# Fitting a minibinder to a Dabb family protein

An arginine stands at one end of this binding site, its long, positively charged side chain right next to an aspartate. It belongs to a Dabb family protein from Ilumatobacter, our target. From that charged pair, the site runs along a largely hydrophobic helical surface to a loop and a neighbouring strand.

The target sequence: MFRHVVMFAWADGIDEAHVAATTAAFDALPGKVEVIESYVYGPNVGTVDGNSDYVVVADFASADDFATYRDHADHIALVQEFIAGKVSSRNAIQYEI

The starting minibinder: GMTIEELIELTRPFFEKKAEELKETKKEDPELYKQLVRKDFEVFFFDRPGLEEGFEKLLKILD

Backbone model:
């Protein structure tokens, strides 16, 4: 199993309505991208300074399936509408489980 | 899968808008302009072969 984890912080001016719309877009994505084996995500609820604002954990059968997801038009459309230009930081890791 | 050229073309409207928004930055601080464009490019195109060459292609398209 190939796991992709990404954490990001929202840029200044991003409000709760944007976060809710982003979450709704993540809710819909597994139905559009068949290679997603598991997709869990959500906003930070911790209180420690320095935490990221949002996390996505995505699992795939292989690195090839992750590449299919990464390049998928529905994933790119989501990123274009909700993430690109909307985050102040992004950190990611991929590893095998 | 999709080539980096095809992904650049798919996202071209986004980056053309970004370049227009940053046109004064490009004149006054070209290195900051590149950093800001790269930040969004990496959100789309991380962890693939040819990323640096793809970014250079994007910059030429936006010139």

All structures here are computed, so every effect on binding is a prediction, not a measurement. Each trial makes one or two substitutions in the template, the best design so far, and is judged against it.

The binder has 63 residues, so higher numbers always belong to the target, and lower ones are the binder's unless stated otherwise. At the start, its first helix lies against the target's Ile76, Gln80 and Ala84. Its second helix reaches from Ile76 to Ser88, and the loop that follows meets Arg70, Asp71 and Arg90.

## The two helices and the loop beyond them

What happens when F14E is combined with D47G? The pair is predicted to impair binding, and no reliable bound arrangement emerges. In the template, Phe14 rests on the target's Gln80 and Ala84, while the backbone of Asp47 hydrogen-bonds to Arg70. Glutamate puts a charge where a ring was packed, and glycine loosens a loop, so either could be responsible.

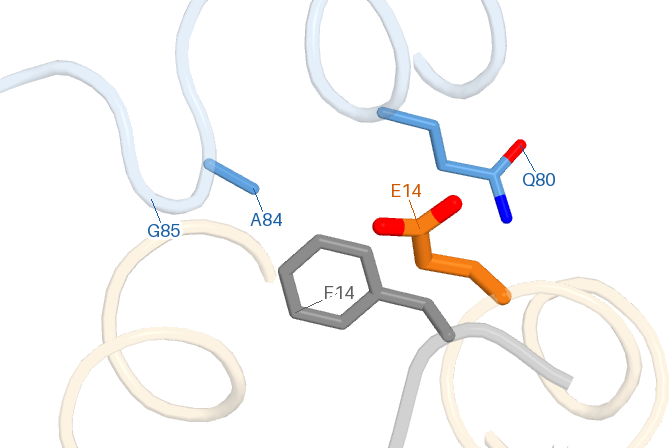
F14E near the target's Gln80, Ala84 and Gly85, with the old side chain in gray, the new one in orange and target residues in blue. In every panel, a dashed line is a polar contact in that particular model; some don't hold up in repeat predictions, and the text doesn't count them.

How does the binder respond to F44L with F46Q? The modelled interface improves, and both substitutions enter the template. Leu44, in the second helix, keeps the phenylalanine's contacts with Val79, Gln80 and Ala84 but no longer reaches Ile76. In the loop, Gln46 stays against Arg70 and Arg90 while giving up the target's His4 and Phe66. A polar side chain may sit more comfortably between arginines, though the two effects cannot be separated.

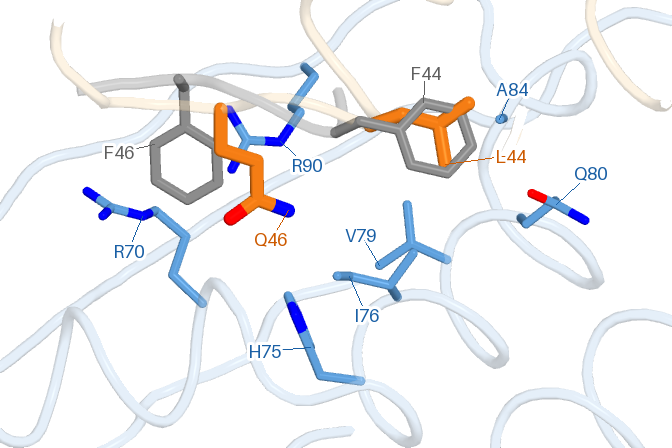
F44L and F46Q with the target's Arg70, Val79, Gln80, Ala84 and Arg90.

What about F45M together with Q46P? Predicted binding is essentially unchanged, so the template stays. Phe45 only grazes Arg70, and methionine makes no lasting contact. Pro46 leaves Arg70 but still lies against Arg90, while Thr11 settles onto Gln80. In this setting, a polar side chain at 46 is apparently dispensable.

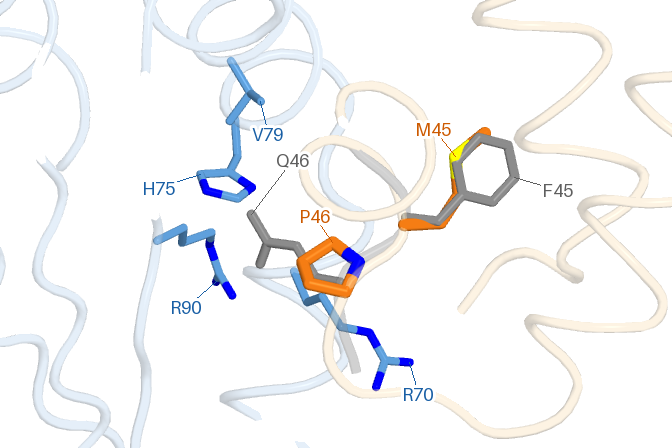
Q46P and F45M near the target's Arg70, His75, Val79 and Arg90.

Does pairing L10A with K39N make a difference? The modelled interface holds about level, and neither is kept. Alanine loses the packing of Leu10 on Ile76 and merely brushes Gln80. Asparagine drops the lysine's contact with Ser88 and its hydrogen bonds to the backbone of Val87 and Ser88. These contacts seem to contribute little.

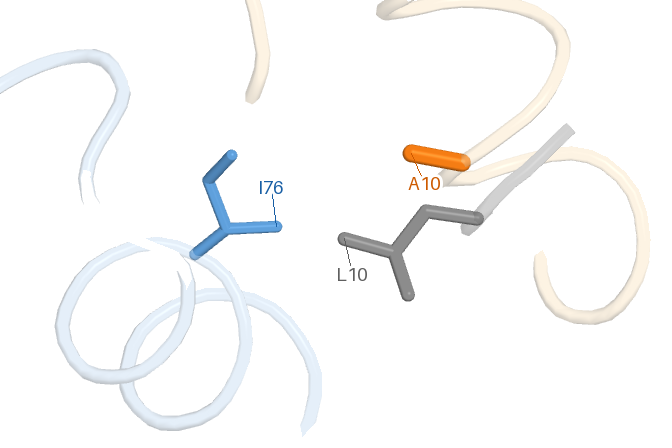
L10A beside the target's Ile76.

And if L10A comes with D40E? This combination is predicted to diminish binding, leaving no dependable model of the complex. In the template, Asp40 in the second helix hydrogen-bonds to the backbone of the target's Gly85. Since L10A was tolerated with a different partner, suspicion falls on glutamate, whose extra carbon may carry the acid past that backbone.

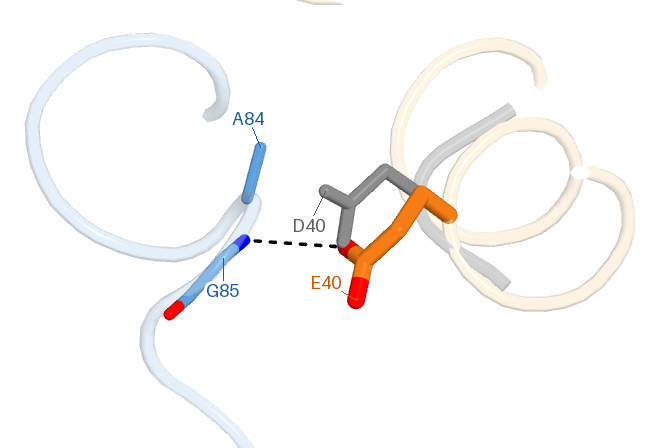
D40E beside the target's Ala84 and Gly85.

What do L10K and F45W do together? They are predicted to boost binding, and both are carried forward. Lys10 packs on Ile76 as leucine did, presumably through the hydrocarbon part of its side chain, while Trp45 has no persistent target contact. The visible changes are in the loop: Gln46 shifts its packing from Arg90 to His75, Arg48 gains a hydrogen bond to the backbone of Arg70, and Asp47 loses its bond to that arginine. The benefit may be indirect.

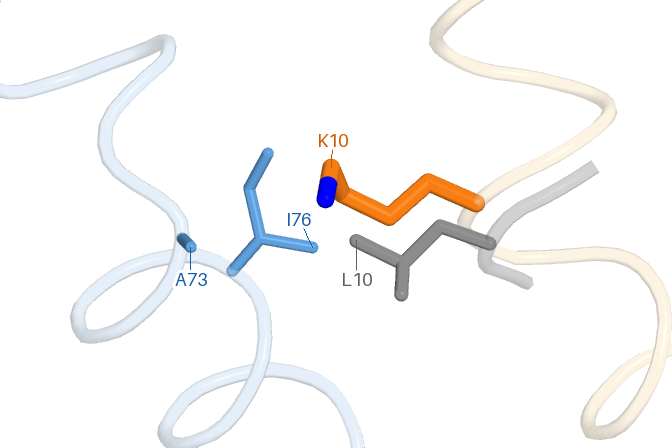
L10K near the target's Ala73 and Ile76.

## The charged patch around Arg70, Asp71 and Arg90

How does R48Y fare in the binder's loop? The modelled interface deteriorates. Arg48 packs on Arg70 despite their like charges, bonds to its backbone and forms a salt bridge with Asp71. Tyrosine retains the packing and hydrogen-bonds to Asp71, but offers neither the charge pairing nor the backbone bond. Although Asp40 gains contact with Ala84, Leu44 loses it, Gln46 leaves His75, and the salt bridge between Asp47 and Arg90 breaks.

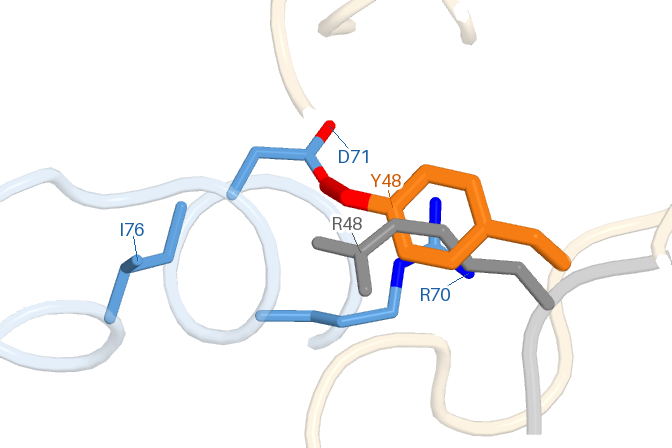
R48Y with the target's Arg70, Asp71 and Ile76.

What follows from D47H and R48K? The two are predicted to impair binding. Lysine preserves the salt bridge with Asp71 but misses the backbone of Arg70. His47 replaces a salt bridge to Arg90 with a hydrogen bond, and Gln46 loses its own bond to Arg90 and its packing on His75. A positive charge at 48 may not be enough, although the histidine could equally explain the result.

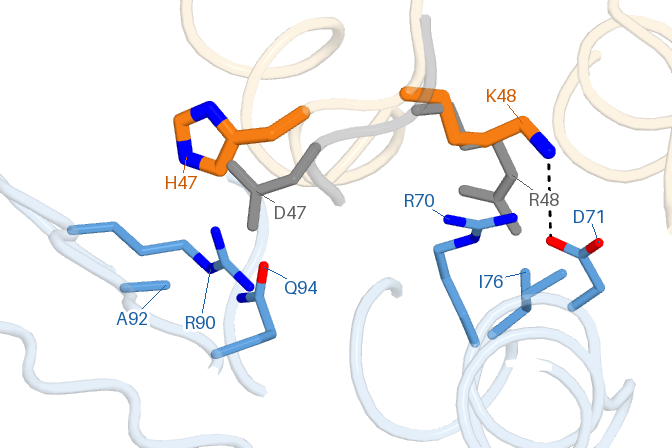
R48K and D47H near the target's Arg70, Asp71 and Arg90.

## Gln80 and the surface beside it

What does T11N do in the first helix? It is predicted to improve binding and joins the template. Threonine simply packs on the target's Gln80, whereas asparagine hydrogen-bonds to it, and the backbone of Lys10 now bonds to Gln80 too. Amides can both donate and accept hydrogen bonds, which plausibly makes asparagine a good partner for this glutamine.

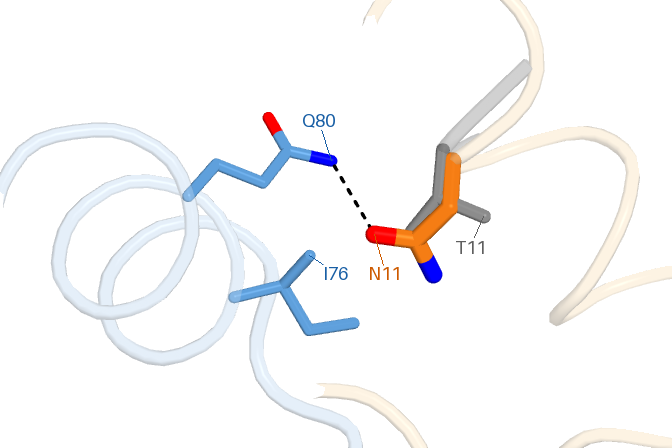
T11N beside the target's Ile76 and Gln80.

How does V43L sit in the second helix? The modelled interface deteriorates sharply. Val43 nestles against the target's Ile83 and Ala84. Leucine keeps Ile83 but leaves Ala84, which Asp40 now touches, and extends to Val87 and Arg90. The spot seems sized for valine, with a longer side chain forced to point elsewhere.

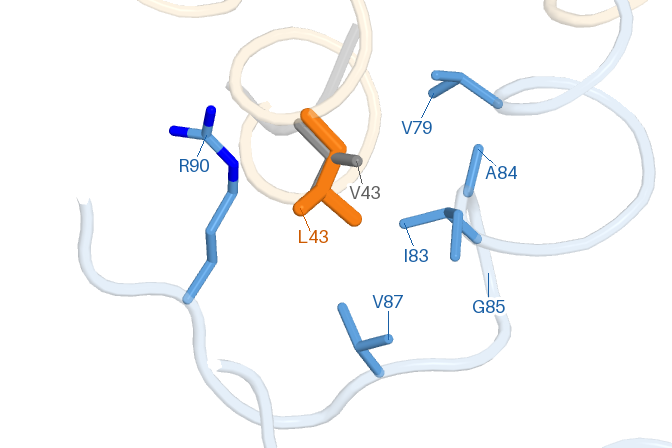
V43L among the target's Ile83, Ala84, Val87 and Arg90.

What is the effect of Q46W, back in the loop? It is predicted to diminish binding substantially. Gln46 lies against Arg70 and His75 and hydrogen-bonds to Arg90. Tryptophan packs on the target's His4, His75 and Arg90, but loses both Arg70 and the hydrogen bond. Because proline was tolerated here earlier, bulk is a likelier problem than the missing bond.

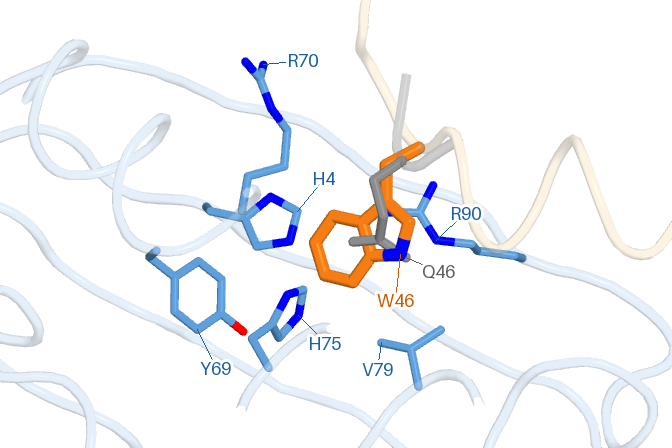
Q46W with the target's His4, Arg70, His75 and Arg90.

What comes of M2L alongside F14Y? The modelled interface improves greatly, and the template takes both. Tyr14 keeps a ring on Gln80 and Ala84 and adds a hydrogen bond to the backbone of Ala84. Near the binder's N-terminus, Leu2 retains methionine's packing and backbone bond with Asp71, though both it and Lys10 lose touch with Ile76. The tyrosine hydroxyl is an appealing explanation, but it is not tested alone.

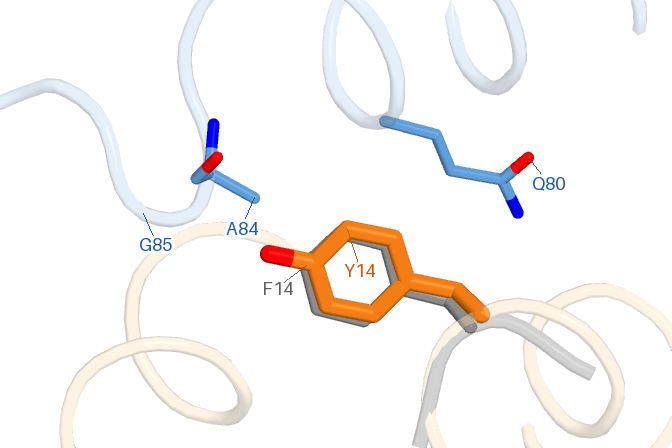
F14Y near the target's Gln80, Ala84 and Gly85.

## The target's strands and the Ile76 face

How do K39L and D47W play out? Together they are predicted to impair binding severely. Leu39 makes none of the lysine's contacts with Val87 and Ser88. Trp47 gives up the salt bridge to lie across the target's Val6, Arg90 and Ala92. Glu42 and Val43 pick up contacts with Arg90, while Gln46 loses its bond there. With Lys39 replaceable in an earlier trial, the loss of the acid at 47, or the bulk replacing it, is the likelier cause.

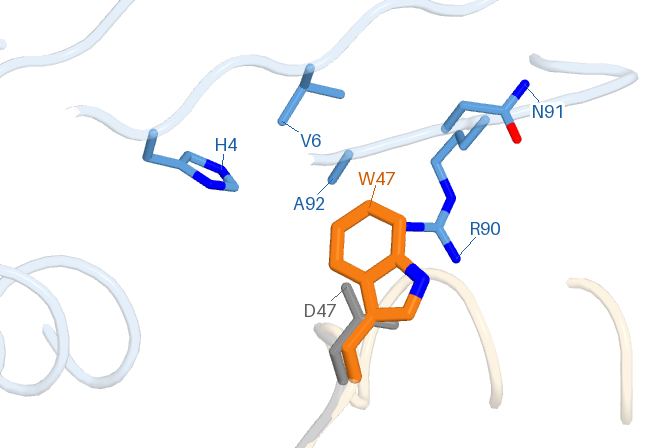
D47W near the target's Val6, Arg90 and Ala92.

What does L7V change in the first helix? It is predicted to boost binding, so valine stays. Leu7 by now only skims Ile76, and Val7 makes no consistent target contact. Lys39 also loses its hydrogen bond to Val87, and Gln46 its bond to Arg90. The contacts do not explain this gain.

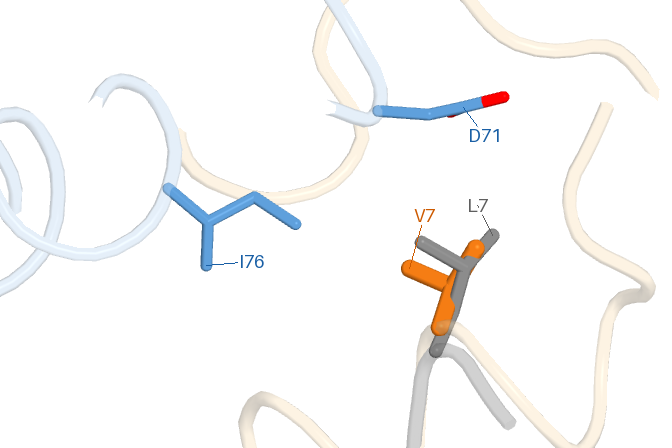
L7V near the target's Asp71 and Ile76.

What happens with D40S and Q46I? The modelled interface deteriorates markedly. Ser40 hardly reaches Ala84 and Gly85, and the aspartate's hydrogen bond to the Gly85 backbone disappears. Ile46 keeps the glutamine's contacts with Arg70 and His75 and adds Val79. Either could be at fault, but both trials that replace Asp40 fare poorly, suggesting that its reach matters.

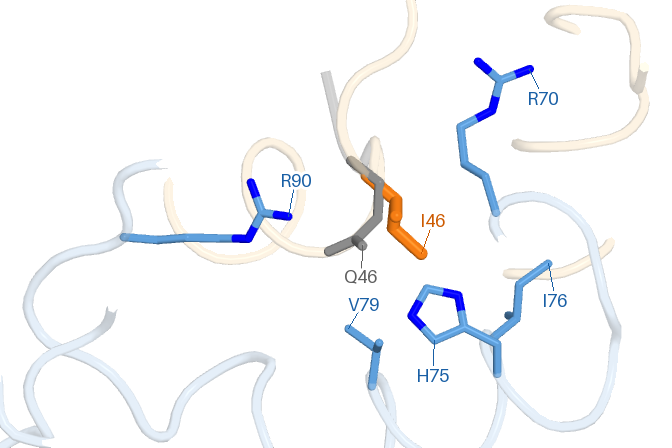
Q46I among the target's Arg70, His75, Val79 and Arg90.

## Along the target's helix, from Ala84 to Arg70

How does the binder take Y14A? The substitution is predicted to diminish binding heavily. Alanine loses the packing on Gln80 and Ala84 along with the hydrogen bond to the Ala84 backbone. Nearby, Val79 loses contact with Leu44 and gains it with Gln46. This single change shows that the tyrosine matters in the model, without separating its ring from its hydroxyl.

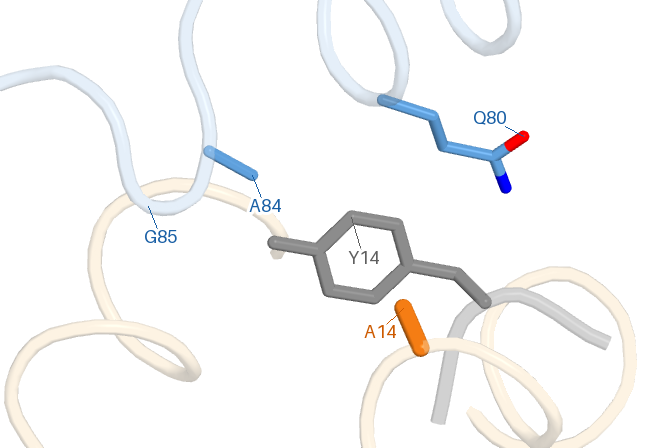
Y14A beside the target's Gln80, Ala84 and Gly85.

What about L2R with R48H, both facing Asp71? Predicted binding falls steeply. Arg2 forms a salt bridge with Asp71, but loses the backbone bond that Leu2 made and brings its charge close to Arg70. His48 packs on Arg70 and hydrogen-bonds to it and Asp71, without the former salt bridge. Supplying the positive charge from position 2 apparently does not substitute for Arg48, though either change may do the damage.

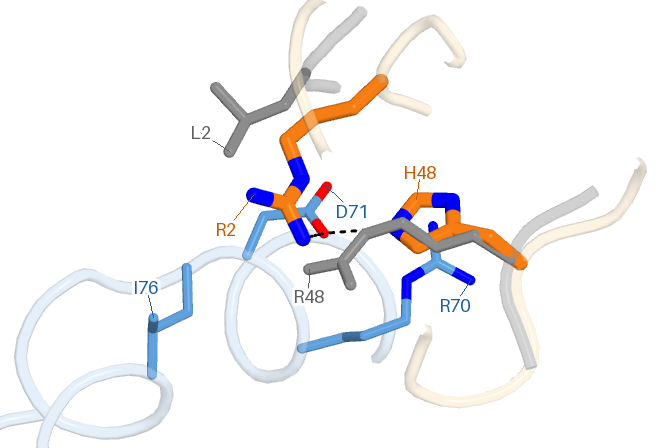
R48H and L2R with the target's Arg70, Asp71 and Ile76.

What does N11T, a return to the starting residue, do here? It is predicted to impair binding strongly. Threonine makes only glancing contact with Ile76 and Gln80, and the asparagine's hydrogen bond is gone. Lys39 and Gln46 recover their bonds to Val87 and Arg90, which evidently does not compensate. The result supports the earlier reading that Gln80 favors a well-placed amide.

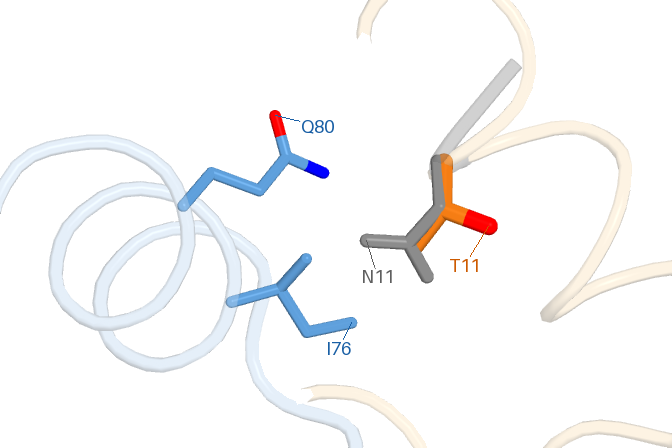
N11T next to the target's Ile76 and Gln80.

And how does N11Q compare? The modelled interface deteriorates, though less than with threonine, and Asn11 remains. Glutamine still hydrogen-bonds to Gln80, so the contacts alone do not account for the difference. Its longer, more flexible side chain may make that bond at greater cost.

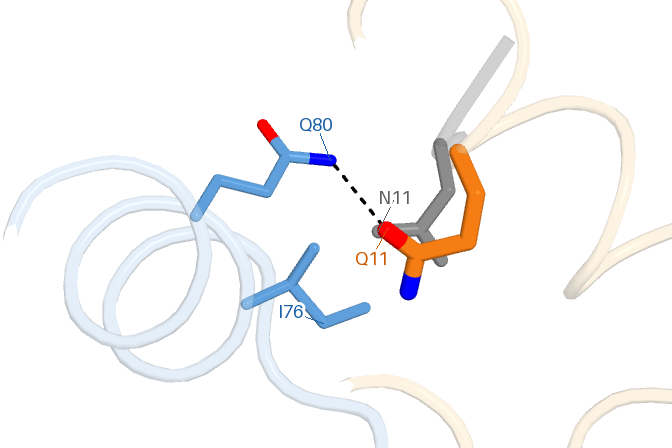
N11Q next to the target's Ile76 and Gln80.

## What this target wants

The best design carries M2L, L7V, L10K, T11N, F14Y, F44L, F45W and F46Q. It is predicted to bind far better than the starting design, and its interface is modelled with confidence.

Its sequence: GLTIEEVIEKNRPYFEKKAEELKETKKEDPELYKQLVRKDFEVLWQDRPGLEEGFEKLLKILD

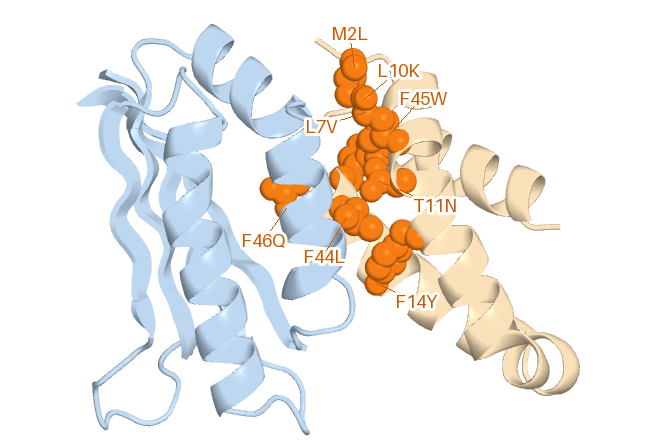
The final complex, with the target in pale blue, the binder in pale orange and side chains that differ from the start as orange spheres.

The predictions favor a close fit around the target's Gln80, Ile83, Ala84 and Gly85. On the binder's first helix, that means a short amide at 11 to hydrogen-bond with Gln80, and a tyrosine at 14 to cover Gln80 and Ala84 while bonding to the backbone. On the second helix, it means a compact valine at 43, with leucine serving well at 44. Aspartate at 40 also looks worth keeping for its bond to Gly85, although it was only changed in pairs.

At the charged end, the models favor arginine at 48, which engages both Asp71 and the backbone of Arg70, and probably an acid at 47 opposite Arg90. Position 46 suits a modest side chain such as glutamine, and leucine at 2 sits well against Asp71. Positions 10 and 39 appear more forgiving, and position 7 does better with valine than leucine despite making no lasting contact.

The predictions argue against stripping the ring from 14, lengthening the side chains at 11 or 43, replacing Arg48, or putting tryptophan at 46 and probably 47. On this target, reaching additional residues is repeatedly less useful in the models than having the right length and polar group at the central positions.